# Mutational analysis of an antibody Fv against a CXXX repeat peptide modification system protein

The target is a bacterial CXXX repeat peptide modification system protein, and the binder is an antibody Fv. Residues are numbered sequentially along each chain.

Target sequence: MRNQEDWKACRTCKKHGKKELVGQVTPEERDEIRFLYERKNGLLELSLTLNKLPEQELENSGLYHKLVHDISDISARFQRWWDEKSQTYRWKNVDGGSWEIDFDSCNIFLRQ

Starting design, VH and VL: VH: QVQLQQSGADLVRPGASVKLSCTASGFTVSEDFMHWVKQRPEQGLEWIGRIHRTLGDTKYAPKFQDKATLTADTSSNTAYLQLSSLTSEDTAVYYCGRGLNSPSWGQGTTLTVSS VL: DIVMTQSQKLMSTSVGDRVSITCKASQIVNNYVAWYQQKPGQSPKPLIYLASTRNTGVPDRFTGSGSGTDFTLTINNVQSDDLADYFCLQGGTPPSTFGAGTKLELK

Every structure here is a model, and each reported effect on binding is computed from such models rather than measured in an experiment.

## Step 1: VH E31Y/G99H

The starting design is the first baseline. In CDR-H1, its VH Glu31 packs against Val68, His69 and Ser72 of the target and hydrogen-bonds to His69 and Ser72. VH Gly99, in CDR-H3, only grazes the target's Glu59. Tyrosine replaces the first and histidine the second.

If the binder takes on E31Y/G99H, its engagement with the target is predicted to be impaired. The baseline stands. The variant has no reliably modelled placement, so new contacts cannot be read. Tyrosine lacks the charged carboxylate of Glu31, and the loss of its hydrogen bonds may contribute.

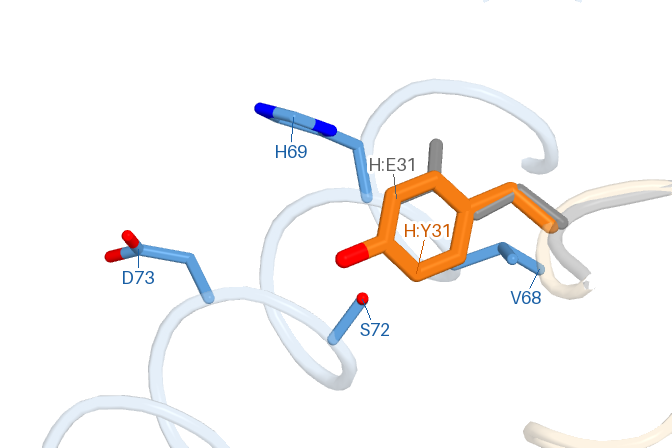
VH E31Y laid onto the earlier design's pose, with the old side chain gray, the new one orange and target residues Val68, His69, Ser72 and Asp73 blue. Here and below, any dashes link polar atoms that lie close in one sampled model; the text follows the consensus of the predictions, so the two can differ.

## Step 2: VH E31H/F33R/N101K with VL V33T

Three VH mutations meet one in VL. Glu31 is as before. Phe33 (CDR-H1) packs on the target's Glu55 and Tyr64. Asn101 (CDR-H3) packs on Gln56 and hydrogen-bonds to its backbone and to Glu59. VL Val33 (CDR-L1) has no lasting contact with the target.

Set against the baseline, this substitution set is predicted to underperform, and it is not carried forward. Its modelled pose is too uncertain to interpret. Arginine and lysine bring positive charge near target glutamates, but that probably does not repay the loss of Phe33's aromatic surface.

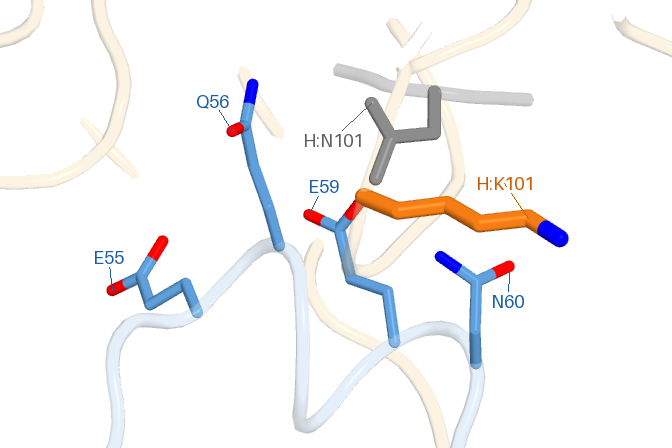
VH N101K laid onto the earlier design's pose, near target residues Glu55, Gln56, Glu59 and Asn60.

## Step 3: VH H52W/T54N with VL V33A/L50Y

Two CDR-H2 residues change in VH: His52, which packs on the target's Val68, and Thr54, which packs on Val68, Ile71 and Ser72. In VL, Val33 makes no steady contact, while Leu50 (CDR-L2) packs on Gln56.

Were the binder to take on all four mutations, the expected result would be a loss of binding. The baseline is retained. No trustworthy pose shows where the new side chains go. Asparagine is more polar than threonine and may suit Val68 and Ile71 poorly, but the four effects cannot be separated.

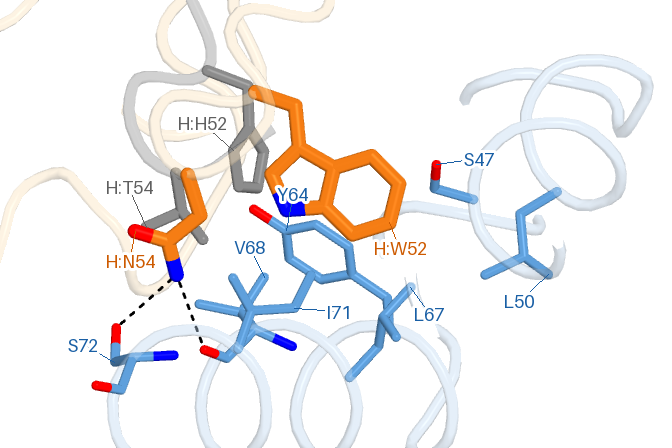
VH T54N and H52W, with target residues Ser47, Leu50, Tyr64, Leu67, Val68, Ile71 and Ser72.

## Step 4: VL L50P

Here a single mutation puts proline in place of VL Leu50, whose side chain packs on the target's Gln56.

Variant L50P behaves in the prediction as a compromised binder, so leucine stays. The model does not settle on a dependable arrangement. Proline is smaller and more rigid than leucine, and probably covers Gln56 less well.

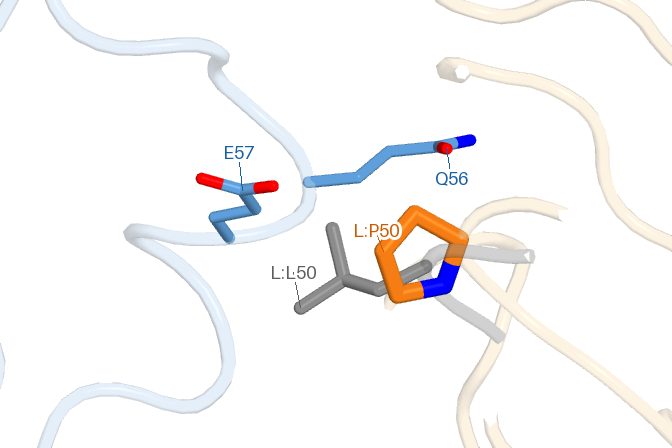
VL L50P, with target residues Gln56 and Glu57.

## Step 5: VH H52W/N101Q

Tryptophan replaces VH His52, the neighbor of the target's Val68, and glutamine replaces VH Asn101, which hydrogen-bonds to Glu59 and the backbone of Gln56.

The predicted binding call for H52W/N101Q is a loss, and the baseline does not change. The new contacts remain unresolved. Glutamine keeps the amide of asparagine but is longer, which may disturb the hydrogen bonds; the much larger tryptophan could equally be at fault.

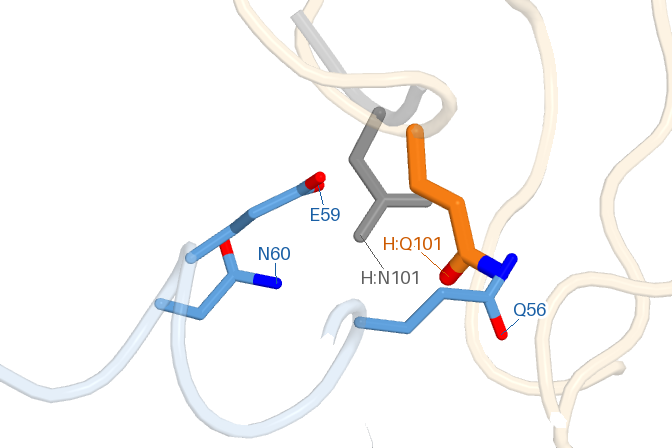
VH N101Q laid onto the earlier design's pose, near target residues Gln56, Glu59 and Asn60.

## Step 6: VH G56I/N101D

VH Gly56, in CDR-H2, has no steady target contact and becomes isoleucine. VH Asn101, with its hydrogen bonds to Glu59 and the backbone of Gln56, becomes aspartate.

If the binder takes on G56I/N101D, its engagement with the target is predicted to be greatly enhanced. Both mutations enter the new baseline. Ile56 now packs on the target's Lys8 and Leu44, while Asp101 holds no steady contact. Elsewhere, VH His35 packs on Glu55 and His52 hydrogen-bonds to Tyr64, but Glu31 loses its contacts with His69, and the backbone of VH Leu100 its hydrogen bond to Glu59. Added hydrophobic surface at position 56 is a plausible source of the gain; the contacts do not explain what aspartate contributes.

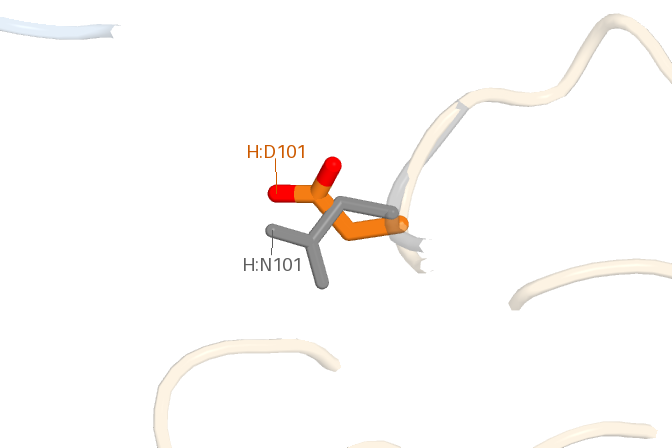
VH N101D, with the old binder laid onto the new pose and no target residue close enough to be drawn.

## Step 7: VH F33Y with VL G92Y

VH Phe33 now packs on the target's Glu55, Leu58 and Tyr64. VL Gly92, in CDR-L3, lies at the edge of contact with Pro54 and Gln56. Both become tyrosine.

Against the baseline, this pair is predicted to underperform by a wide margin, and neither mutation is kept. The variant's pose is unresolved. Tyrosine adds a polar hydroxyl at position 33 and a large ring at position 92; either may be poorly accommodated.

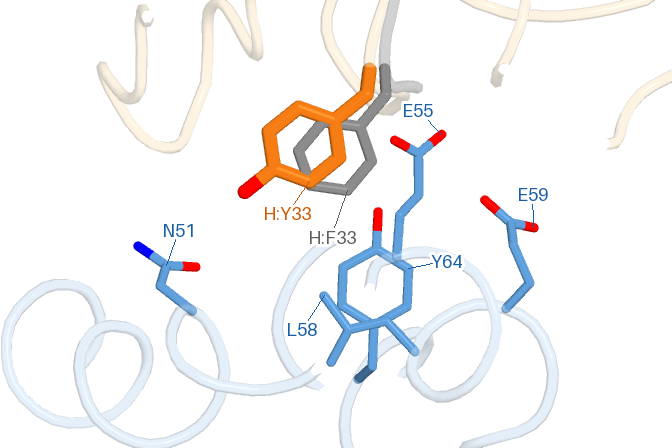
VH F33Y laid onto the earlier design's pose, near target residues Asn51, Glu55, Leu58, Glu59 and Tyr64.

## Step 8: VH E31M/F33L/T54P with VL Y32R

Four contact residues change together. VH Glu31 packs on Val68 and Ser72 and hydrogen-bonds to Ser72; Phe33 and Thr54 keep the target contacts already described. VL Tyr32 (CDR-L1) packs on Pro54, Gln56 and Glu57 and hydrogen-bonds to Glu57.

Were the binder to take on this set, the predicted result would be a large loss of binding. The baseline is unaltered. No placement can be trusted for the new residues. The set removes two aromatic rings and a hydrogen-bonding carboxylate, which may outweigh any attraction between Arg32 and Glu57.

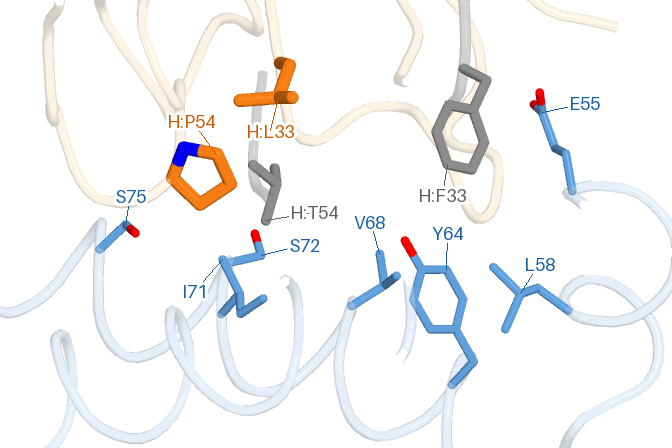
VH T54P and F33L, with target residues Glu55, Leu58, Tyr64, Val68, Ile71, Ser72 and Ser75.

## Step 9: VL G91N/G92V

Two neighboring CDR-L3 glycines are replaced. Gly91 lightly touches the target's Gln56, and Gly92 lightly touches Pro54 and Gln56.

Variant G91N/G92V behaves as a compromised binder in the prediction, and both glycines remain. The binder adopts a different pose, in which Asn91 hydrogen-bonds to the target's Glu28 and Val92 has no steady contact. Side chains larger than glycine may not fit the original arrangement here.

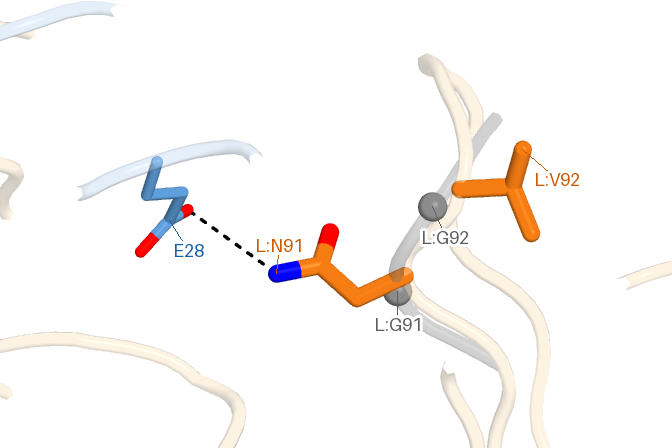
VL G91N and G92V, with the old binder laid onto the new pose and target residue Glu28 drawn.

## Step 10: VH T54N

This step changes VH Thr54 alone. In CDR-H2, it packs on the target's Val68, Ile71 and Ser72.

The predicted binding call for T54N is a large loss, so threonine stays. The new side chain has no well-defined modelled position. Since nothing else changes, the effect belongs to this position: asparagine lacks threonine's methyl group and offers a polar amide to a partly hydrophobic helical surface.

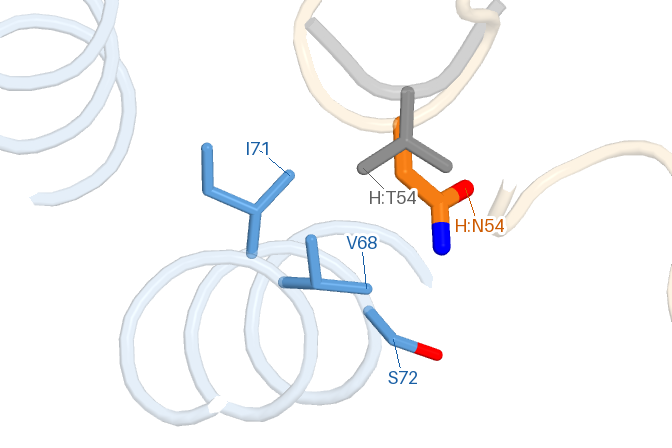
VH T54N, with target residues Val68, Ile71 and Ser72.

## Step 11: VH F33L/I56T/G99D with VL G92T

VH Phe33 packs on the target's Glu55, Leu58 and Tyr64, and Ile56 on Lys8 and Leu44. VH Gly99 lies beside Glu55, and VL Gly92 beside Pro54 and Gln56, both with only slight contact.

If the binder takes on these four mutations, its engagement with the target is predicted to be severely impaired. None is adopted. The modelled interface is too uncertain to supply new contacts. Threonine is less hydrophobic than isoleucine, and Asp99 would bring negative charge towards Glu55, but the individual costs are unknown.

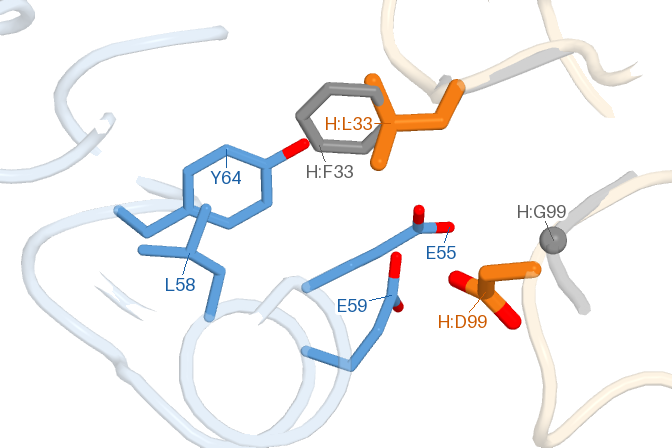
VH F33L and G99D laid onto the earlier design's pose, near target residues Glu55, Leu58, Glu59 and Tyr64.

## Step 12: VH T54S with VL L50F

Serine replaces VH Thr54, which packs on Val68, Ile71 and Ser72, and phenylalanine replaces VL Leu50, which packs on Gln56.

Set against the baseline, T54S/L50F is predicted to fall far short, and the baseline persists. The pose shifts: Ser54 only skims the target's Arg77, while Phe50 packs on Gln24, Val25, Thr26 and Tyr89. Phe50 finds ample contact, but away from the original site. The pair does not reveal which mutation prompts the move.

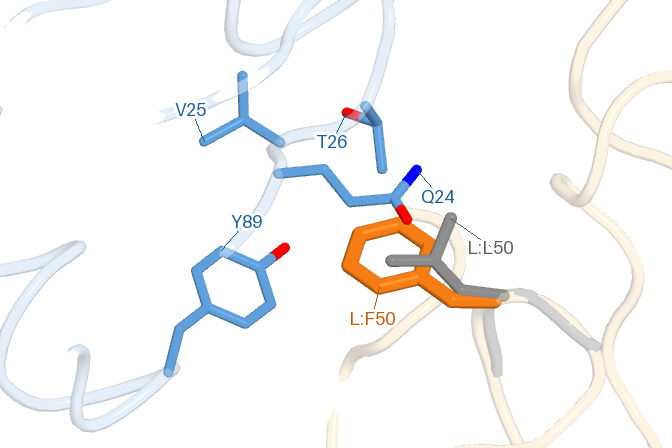
VL L50F, with the old binder laid onto the new pose and target residues Gln24, Val25, Thr26 and Tyr89 drawn.

## Step 13: VL L50Y

VL Leu50, packed on the target's Gln56, becomes tyrosine, with no other mutation.

Were the binder to take on L50Y, the predicted result would be an improvement in binding. Tyr50 joins the baseline. The gain is attributable to this mutation, yet the model shows no steady target contact for the new side chain, so the contacts do not explain it. Tyrosine does combine an aromatic ring with a polar hydroxyl, which may suit a polar neighborhood.

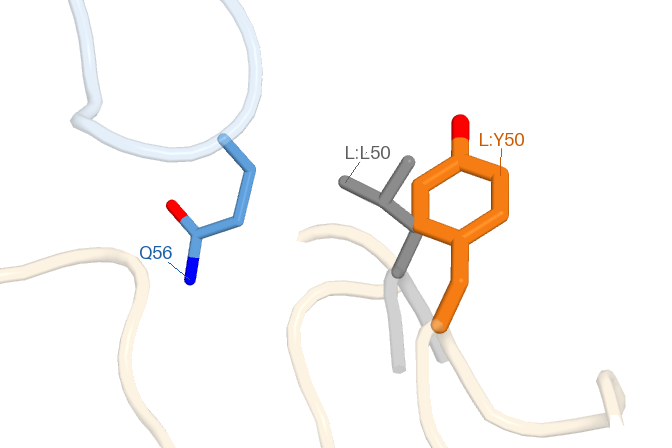
VL L50Y, with target residue Gln56.

## Step 14: VH T54V/D101N

VH Thr54 packs on Val68 and Ile71 in the current baseline, and Asp101 barely reaches Gln56. Valine replaces the first; the second returns to asparagine.

Variant T54V/D101N is predicted to behave as a binder equivalent to the baseline, which is left as it was. Val54 packs on Val68, Ile71 and Ser72. Asn101 packs on Gln56 and Glu59 and hydrogen-bonds to Gln56, Asn60 and Glu59, though VH Phe33 loses Leu58 and Ile56 loses Leu44. Valine is close to threonine in size and keeps a methyl group against the helix, which may be why it is tolerated. The richer contacts of Asn101 bring no predicted net gain.

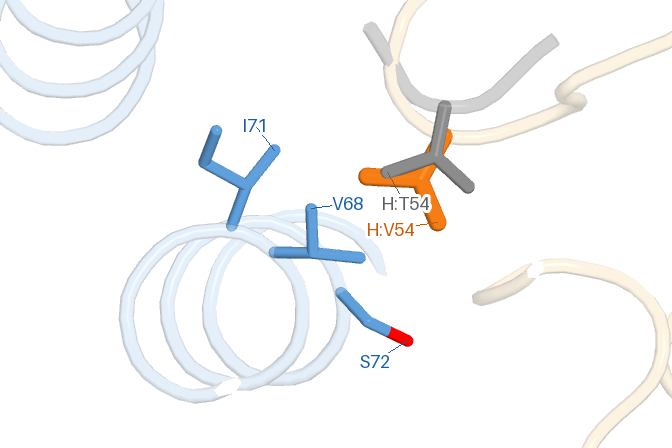
VH T54V, with target residues Val68, Ile71 and Ser72.

## Step 15: VH T54A/L100S

Alanine replaces VH Thr54, and serine replaces VH Leu100 (CDR-H3), whose backbone hydrogen-bonds to the target's Glu55.

The predicted binding call for T54A/L100S is a large loss, and both original residues stay. Ala54 makes only faint contact with Leu44, Val68, Ile71 and Ser72. The backbone of Ser100 hydrogen-bonds to Glu59 instead, and VH Ile56 no longer packs on Leu44. Alanine's smaller side chain probably fills the space against the helix less well, although L100S may share the cost.

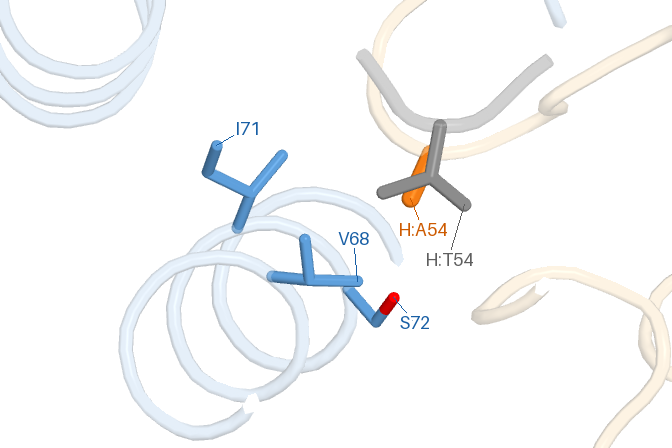
VH T54A, with target residues Val68, Ile71 and Ser72.

## Step 16: VH H52D/T54I

VH His52 hydrogen-bonds to the target's Tyr64 and packs on Tyr64 and Val68; it becomes aspartate. Thr54, packed on Val68 and Ile71, becomes isoleucine.

If the binder takes on H52D/T54I, its engagement with the target is predicted to be severely impaired, and the baseline holds. The model gives no clear view of either new residue. Aspartate is smaller than histidine and negatively charged, a doubtful partner for Val68, while isoleucine may be too large at position 54.

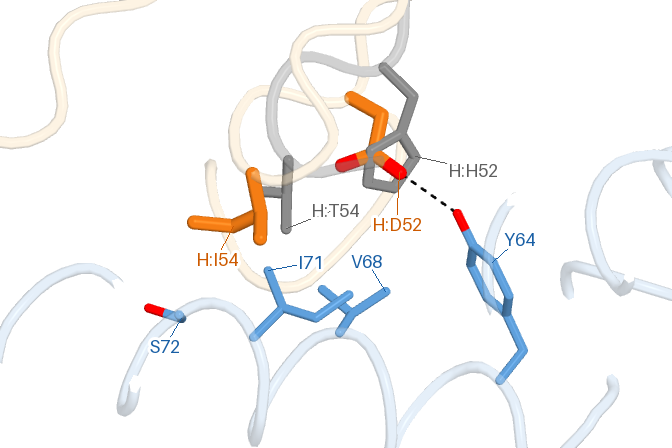
VH T54I and H52D, with target residues Tyr64, Val68, Ile71 and Ser72.

## Step 17: VH D32H/D57V/T58S with VL N30K

VH Asp32 (CDR-H1) lies close to the target's Glu59, two like charges together. In CDR-H2, Asp57 barely meets Asn51 and Thr58 has no steady contact. VL Asn30 (CDR-L1) also lacks one.

Set against the baseline, this substitution set is predicted to outperform it, and all four mutations are carried forward. Val57 packs on Ser47, Leu48 and Asn51, the backbone of Ser58 hydrogen-bonds to Asn51, and VL Lys30 forms a salt bridge with Glu57. His32 makes no steady contact, but the like-charge clash is gone. VH Arg50 also gains hydrogen bonds to Asn51. Better charge matching with an acidic target surface is a likely factor, though no single mutation can be credited.

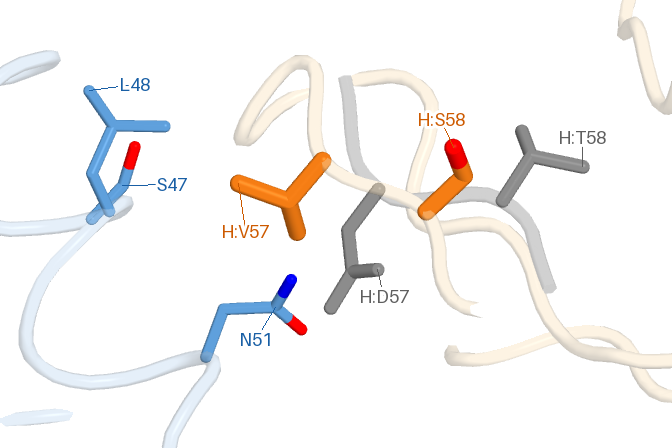
VH D57V and T58S, with target residues Ser47, Leu48 and Asn51.

## Step 18: VH T54S

Serine replaces VH Thr54 alone. The threonine packs on the target's Val68, Ile71 and Ser72.

Were the binder to take on T54S, the predicted result would be a large loss of binding, so threonine is retained. Ser54 barely meets Val68 and Ile71. Nearby, VH Phe33 stops packing on Tyr64, His52 on Val68 and Leu55 on Ser47. Serine keeps the hydroxyl but lacks the methyl group, which suggests that the methyl matters here.

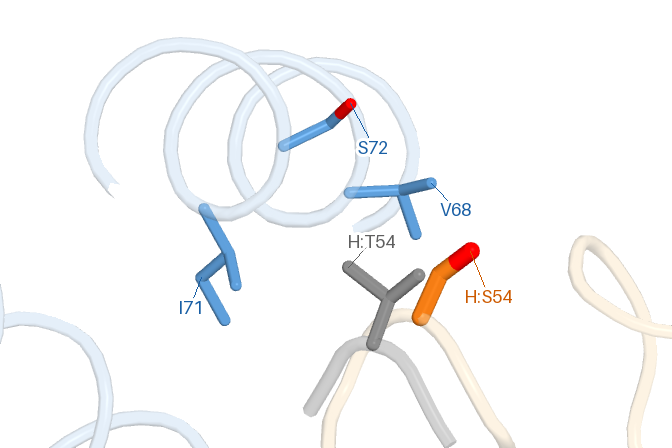
VH T54S, with target residues Val68, Ile71 and Ser72.

## The final design

The best design is the baseline set at step 17. It carries D32H, G56I, D57V, T58S and N101D in VH, and N30K and L50Y in VL, and is predicted to bind far better than the starting design. In its final model, VL Tyr50 packs on the target's Gln56 and hydrogen-bonds to Asn60.

Final design, VH and VL: VH: QVQLQQSGADLVRPGASVKLSCTASGFTVSEHFMHWVKQRPEQGLEWIGRIHRTLIVSKYAPKFQDKATLTADTSSNTAYLQLSSLTSEDTAVYYCGRGLDSPSWGQGTTLTVSS VL: DIVMTQSQKLMSTSVGDRVSITCKASQIVKNYVAWYQQKPGQSPKPLIYYASTRNTGVPDRFTGSGSGTDFTLTINNVQSDDLADYFCLQGGTPPSTFGAGTKLELK

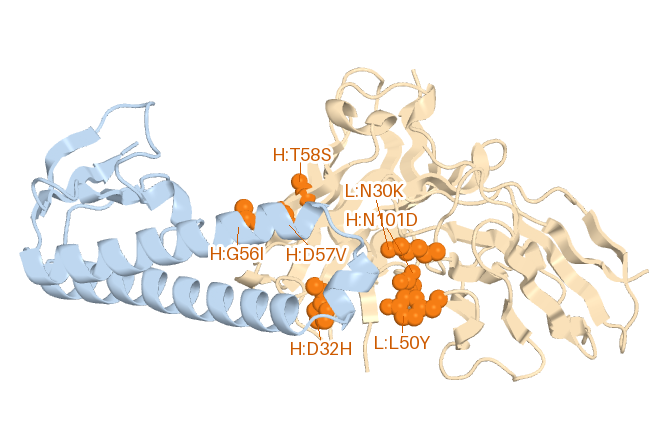
The whole final complex, with the target pale blue, the binder pale orange and the side chains that differ from the start shown as orange spheres.

## What this target wants from a binder

The predictions favor a compact side chain with a methyl group at VH position 54, facing Val68, Ile71 and Ser72. Threonine serves well, and valine appears tolerated. Asparagine and serine each fail alone; alanine, proline and isoleucine fail only in combinations, so their own costs are less certain.

Around this position, the predictions favor keeping VH Phe33 against Glu55, Leu58 and Tyr64, His52 against Tyr64 and Val68, and Glu31 beside Val68. Every replacement tried at these positions accompanies a loss, but always alongside other mutations. At the CDR-H2 edge, hydrophobic side chains at positions 56 and 57 appear useful near Leu44, Ser47 and Leu48.

The target's Glu55, Glu57 and Glu59 favor positive or neutral partners: VH Arg50 pairs with Glu55 and VL Lys30 with Glu57. Added negative charge nearby is generally best avoided, although Asp101 is accepted beside Gln56. Positive charge is no cure-all, since sets that place arginine or lysine on existing contact residues lose.

On the light chain, tyrosine is the favored residue at position 50; proline is not, and phenylalanine appears only in a pair that shifts the pose. VL Tyr32 is worth keeping against Pro54, Gln56 and Glu57, and the glycines at 91 and 92 are best left small, with the caveat that neither has been tested alone.